The target is S-adenosylmethionine tRNA ribosyltransferase from Bacteroidota, possibly one domain of it.

Target sequence: MQHYEEIATTILSTATHRGAEKSTCPSEIARMLFPDNWRNHMQDVREVATDLHKKGSVVITQKGVPVDVEHMKGPVRIKISKIN

Starting minibinder: MVDISGMSAKEAKKFLRERPLSGKEAAEAVLEYLRKRRREARGKKKARRKLAREASPLVIIAQRKIPRETGVESEEHRRIAREALEEFMKLLQ

Computed backbone of the complex, before any changes:
Amino acid sequence: MQHYEEIATTILSTATHRGAEKSTCPSEIARMLFPDNWRNHMQDVREVATDLHKKGSVVITQKGVPVDVEHMKGPVRIKISKIN
Amino acid sequence: MVDISGMSAKEAKKFLRERPLSGKEAAEAVLEYLRKRRREARGKKKARRKLAREASPLVIIAQRKIPRETGVESEEHRRIAREALEEFMKLLQ
């Protein structure tokens, strides 16, 4: 993926700054990195967030509950995982 | 290379944004900061949590101003930024 490191860094930095009780979303990340054409990067952001989730770095939620990333549809939130 | 490891994260953020450093030079400073501070926080759960919170804006700075053209300098900057991201992710484990 062409922008993986930039997207992953932005997701992790934003989610960490907000703490465990708050979240971010893919559109917010895309707007921060690609303000002129952020809609074109939405899928890339979702894919990176999924990878970070599989690595245990973030939790992806819908309506406040963890989502099955293999079947997610519609808007999601991204939260930092707890540090052990 | 500039050594920011003695600064608070807030001071380091201000310093890196205000100095006429290349993006690569800023990325190098952030990577060294993370390496030193993560070593100091090893085995200390609360210190790791604090470091992750404080250092997250600095990891963003490591990504800034990567040259648009591909080449030796942009690839080196990208490598350094990837290493900084990897160091940061180790705090989250």

Every structure and binding outcome here is computed by a model, and none is measured.

Could you check whether F to S at binder position 88 gives the target a stronger partner than the starting design, our first reference? No, a weaker one is predicted. In the binder's fourth helix, F88 rests against target L12 and T16. With serine, the binder cannot be placed reliably, perhaps because a small polar group cannot cover that surface. The reference stays.

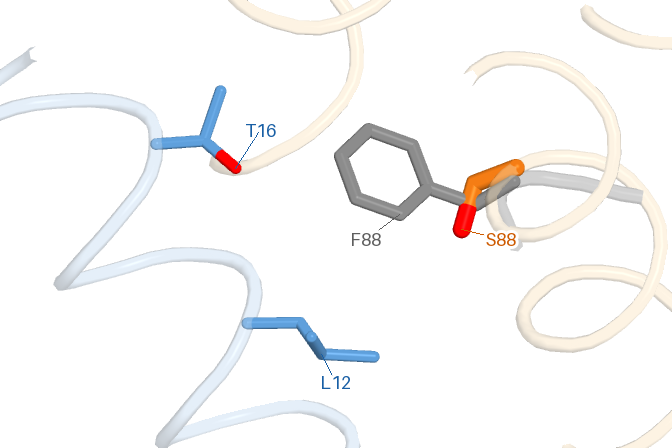
F to S at position 88, laid onto the earlier pose, with the old side chain gray, the new orange, and target L12 and T16 blue. These views use one predicted model apiece and draw its polar contacts as dashes; the text counts only contacts that most of the models share.

Would you estimate that Q to L at position 63 strengthens, weakens or preserves binding? Strengthens, by this estimate. In the third helix, Q63 touches target E5 and hydrogen-bonds to T9. Leucine keeps only nonpolar contact with T9, whose methyl group may suit it. The binder also shifts, trading several contacts for new ones at target H17, M32 and L33, so the benefit may not be local. This becomes the reference.

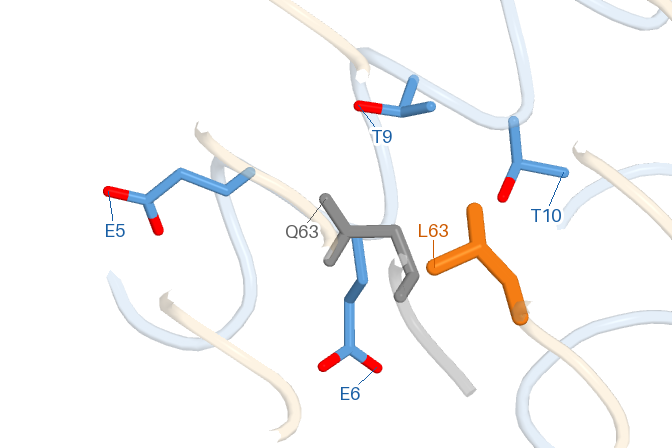
Q to L at position 63, with target E5, E6, T9 and T10.

Does P to F at position 57 improve recognition of the target? No, predicted recognition worsens greatly. P57, in the third helix, lies against target H17. The variant has no dependable placement, so its contacts offer no explanation. The substitution is dropped.

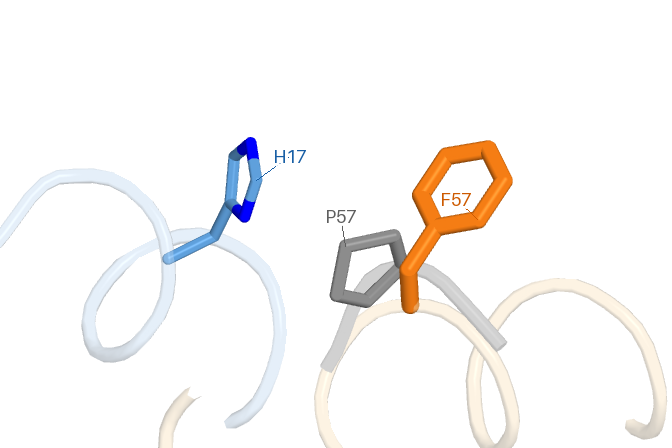
P to F at position 57, with target H17.

Do P to N at position 20 and H to L at position 77 give the target a stronger partner? Yes, a stronger one is predicted. Neither position 20, in a loop, nor 77, in the fourth helix, touches the target consistently before or after, and binder I60 loses target M32. The contacts do not explain the gain, and neither substitution can be credited alone. Both enter the reference.

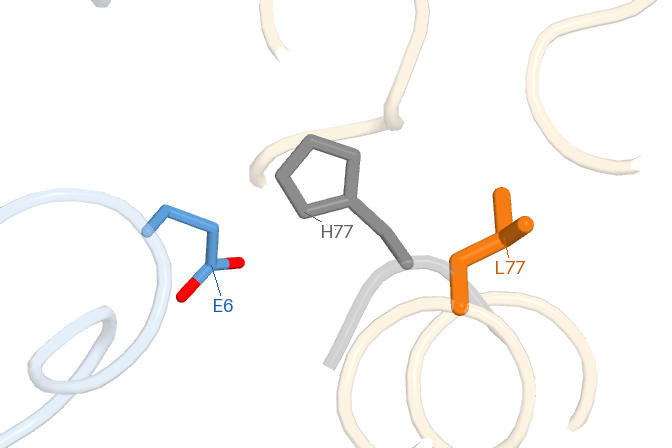
H to L at position 77, with target E6.

What is your best estimate of how I to A at position 60 affects binding? It weakens it, by this estimate. I60, in the third helix, sits against target S13, whereas alanine only grazes M32. The shorter side chain probably leaves space unfilled against the target's helix. Isoleucine is kept.

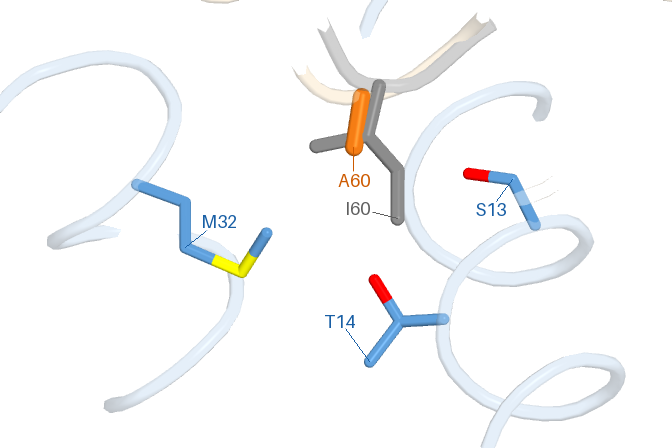
I to A at position 60, with target S13, T14 and M32.

Does L to P at position 85 confer better recognition? No, modelled recognition is far worse. L85 meets target A8 and T9 from the fourth helix, and with proline no convincing complex emerges. Proline lacks the backbone hydrogen a helix needs, so it may distort the helix as well as remove leucine's contacts. The reference stands.

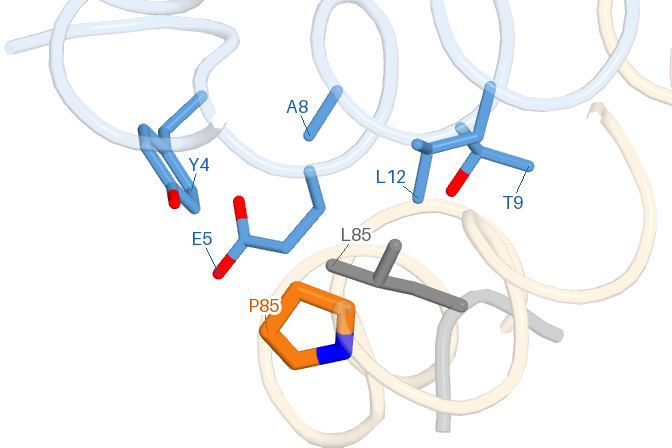
L to P at position 85, laid onto the earlier pose, with target Y4, E5, A8, T9 and L12.

Could you check whether R to K at position 64 makes a stronger partner? No, an equivalent one is predicted. Both long, positive side chains reach target M32 from the third helix, which may make them interchangeable. At target E5, binder R82 gains a salt bridge while R78 loses contact. Arginine stays.

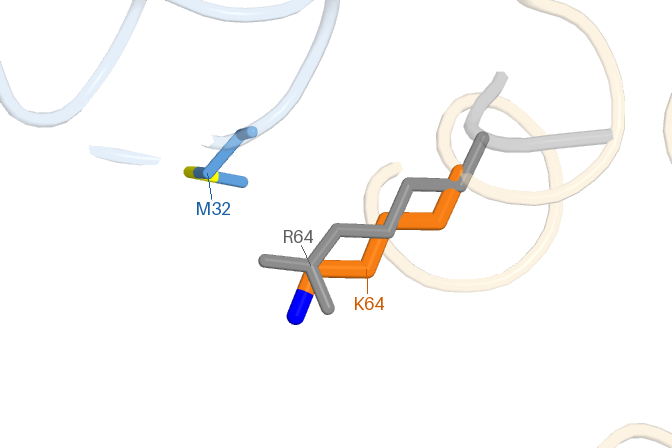
R to K at position 64, with target M32.

Would you expect P to F at position 57 to strengthen, weaken or preserve the present reference's binding? Strengthen, by this estimate. Like proline, phenylalanine meets target H17, but it offers that ring a broad aromatic face. Binder S56 gains a hydrogen bond to the H17 backbone and binder V72 reaches target H3 and F34, although contacts with target E5, T10 and T16 are lost. The same substitution fares badly in the third trial, so its effect appears to depend on binder N20, L77 or both. F57 joins the reference.

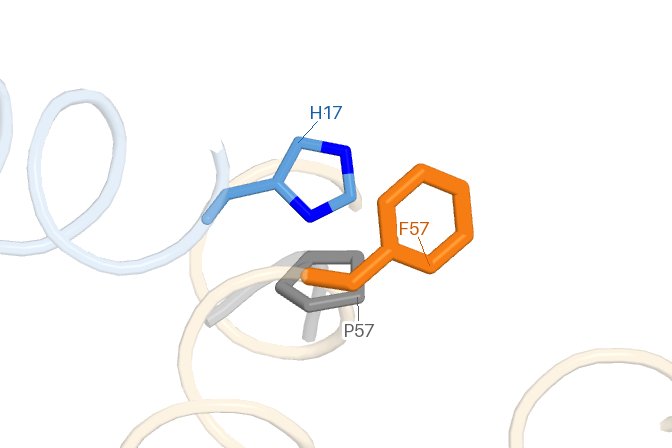
P to F at position 57, with target H17.

Does L to V at position 77 improve recognition? No, predicted recognition worsens sharply. In this reference L77 leans on target E6, while valine makes no lasting contact. Binder R78 also loses E6, and V72 loses target H3 and F34, and gains elsewhere do not compensate. Valine may be too short, and it suits helices less well. Leucine remains.

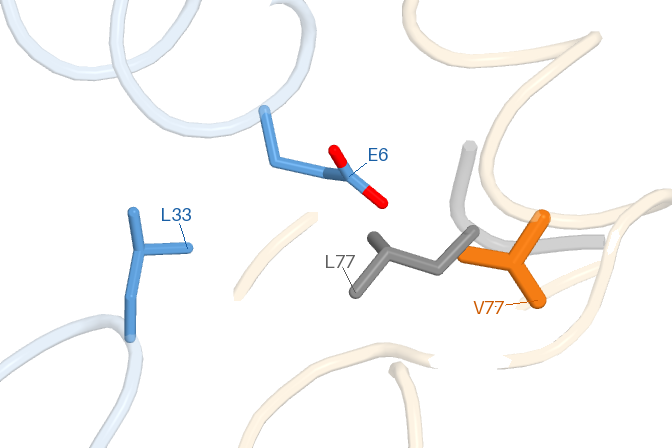
L to V at position 77, with target E6 and L33.

Does L to H at position 85 give the target a stronger partner? No, a much weaker one is predicted. Leucine sits against target A8, whereas histidine only brushes A8, T9 and L12. A polar ring probably fits this largely nonpolar patch poorly. Binder S56 also loses its hydrogen bond, and V72 its contacts with target H3 and F34. The reference is unchanged.

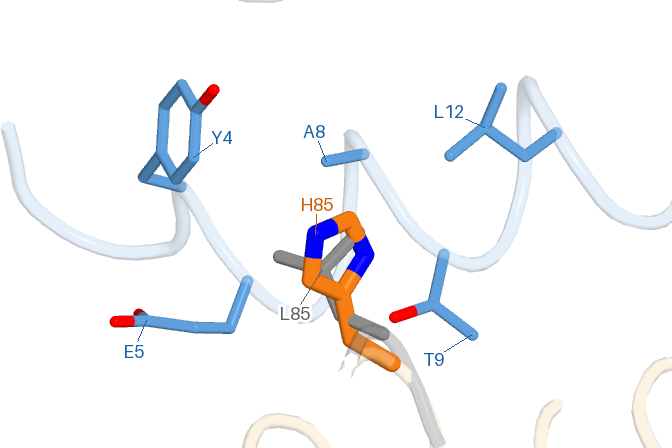
L to H at position 85, with target Y4, E5, A8, T9 and L12.

How would you estimate that R to L at position 53 and L to R at position 77 affect binding? They weaken it greatly, by this estimate. Position 53, in the third helix, goes from skimming target T16 to resting on H17, and R77 adds a salt bridge to target E6. Meanwhile the binder's loop loses contacts, V72 with target H3 and F34, and E73 with H3. These losses may outweigh the gains, but neither substitution is isolated. Both are discarded.

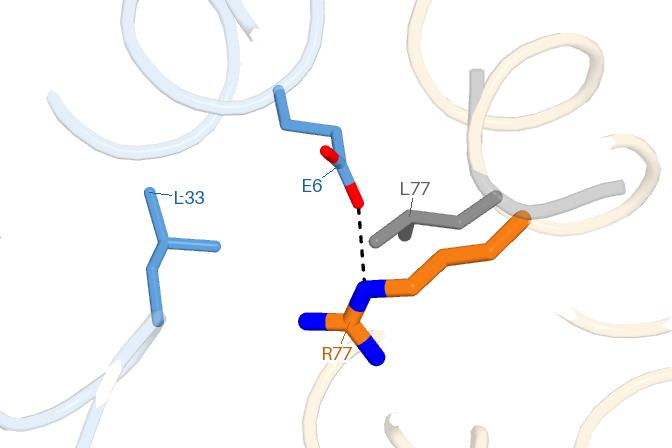
L to R at position 77, with target E6 and L33.

Do K to N at position 45 and F to M at position 88 improve recognition? No, computed recognition worsens. In the third helix, K45 lies against target N84, which the shorter asparagine scarcely reaches. Position 88 trades target S13 for T16, while binder I60 and V72 lose contacts. Lost reach or the lost ring could be responsible, and neither substitution is kept.

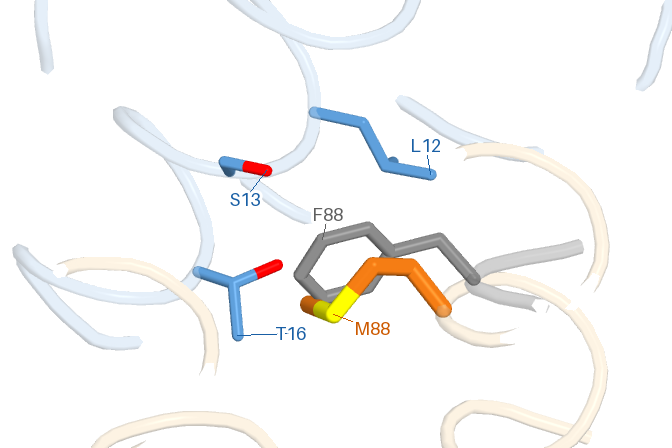
F to M at position 88, with target L12, S13 and T16.

Could you check whether R to E at position 53 and L to F at position 85 make a stronger partner? No, a far weaker one is predicted. Position 53 hardly meets target T16 with either residue, while F85 extends beyond target A8 to L12 and L52. Wider contact does not explain the decline, which might reflect the ring's bulk or the charge reversal. The reference holds.

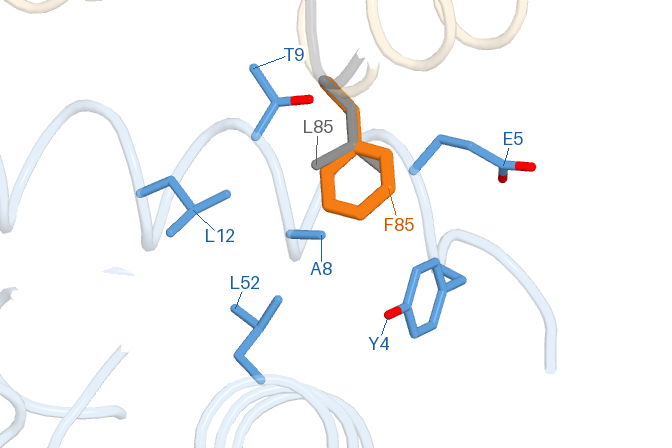
L to F at position 85, with target Y4, E5, A8, T9, L12 and L52.

Would you estimate that R to I at position 64 strengthens, weakens or preserves binding? Weakens, and greatly, by this estimate. Isoleucine keeps target M32 and adds T10, and binder R68 gains target L33. However, binder L63 loses target T9, and V72 loses H3 and F34. A branched side chain may disturb how its neighbours sit. R64 is retained.

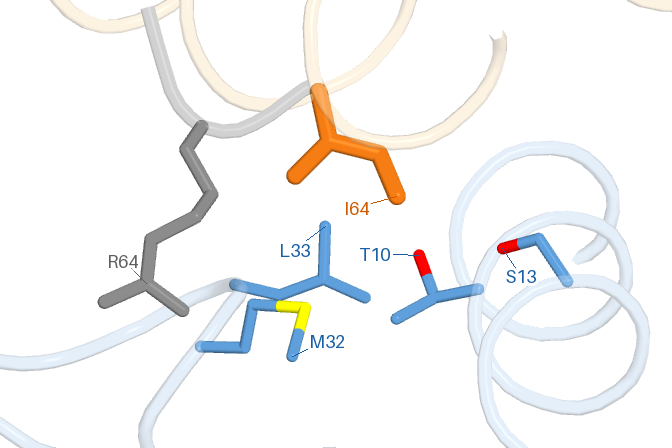
R to I at position 64, with target T10, S13, M32 and L33.

Do R to E at position 64 and R to K at position 78 improve recognition? No, predicted recognition is about the same. Position 64 lets go of target M32, and position 78, in the fourth helix, moves from target E6 to N84. The binder sits differently, so the tie says little about how these residues suit the reference's arrangement. Neither is carried forward.

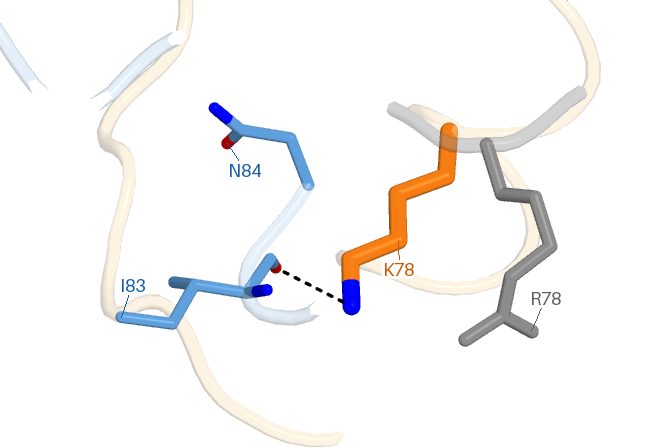
R to K at position 78, with the old binder laid onto the new pose and target I83 and N84 drawn.

Does F to N at position 57 give the target a stronger partner? No, a weaker one is predicted. Asparagine still touches target H17, but binder L77 and R78 both lose target E6. The small amide may support the overall fit less well than a ring. F57 stays.

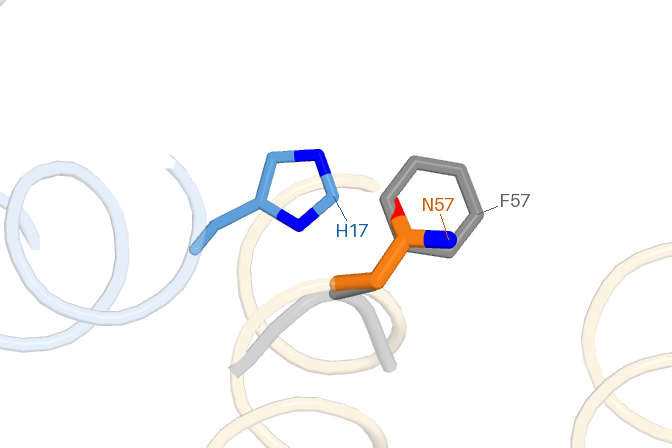
F to N at position 57, with target H17.

What is your best estimate of how L to F at position 63 and P to L at position 67 affect binding? They strengthen it greatly, by this estimate. F63 keeps target T9 with a larger side chain. Further along the third helix, L67 settles against target L33, which proline only grazes. Binder V72 also gains L33, M89 reaches target K55, and R48 hydrogen-bonds to the backbone of target N84. Better nonpolar coverage and a more regular helix are plausible reasons, but the credit cannot be divided. Both substitutions are kept.

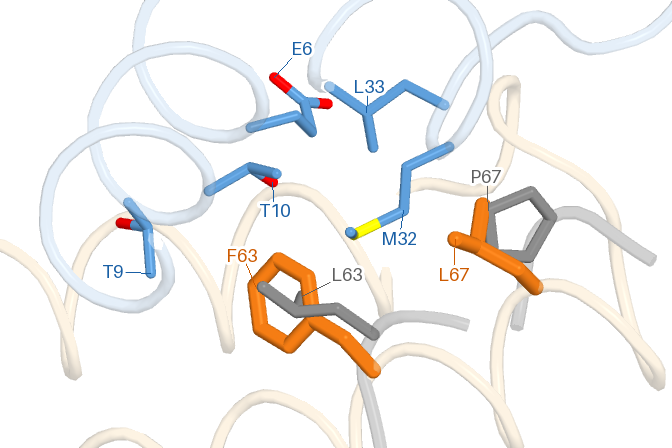
L to F at position 63 and P to L at position 67, with target E6, T9, T10, M32 and L33.

The best design carries N20, F57, F63, L67 and L77, and is predicted to bind far better than the start, with a confidently modelled interface.

Final sequence: MVDISGMSAKEAKKFLRERNLSGKEAAEAVLEYLRKRRREARGKKKARRKLAREASFLVIIAFRKILRETGVESEELRRIAREALEEFMKLLQ

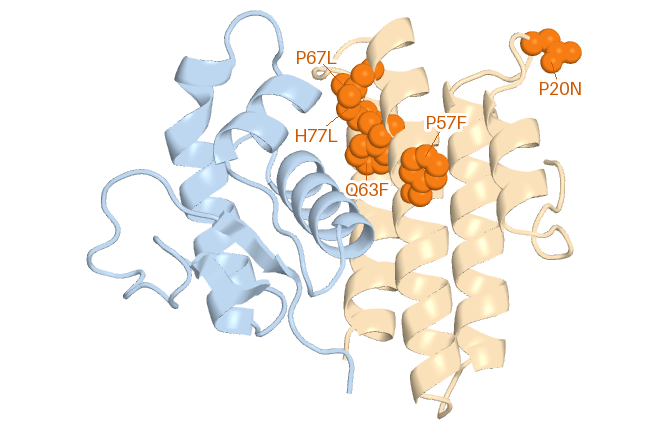
The final complex, with the target pale blue, the binder pale orange, and side chains that differ from the start as orange spheres.

The predictions favor two binder helices laying mostly nonpolar side chains along the target from E5 to H17. In the third helix, they favor an aromatic ring at 57 against target H17, provided N20 and L77 are in place, and isoleucine over alanine at 60 against S13. They also favor F63 and L67 together, against target T9 and L33, and a long, flexible arginine or lysine at 64. In the fourth helix, they favor leucines at 77 and 85, by target E6 and A8, and phenylalanine at 88, by S13.

Around this core, binder V72 covers target H3, L33 and F34, binder R78 forms a salt bridge with target E5, and binder R48, R49 and L92 meet target I83, though none of these is tested alone. The predictions disfavor small side chains at 60 and 88, asparagine at 57, isoleucine at 64, valine at 77, and proline or histidine at 85. They also caution against adding a local contact at the expense of the loop around V72, whose contacts are lost in several of the poorer variants.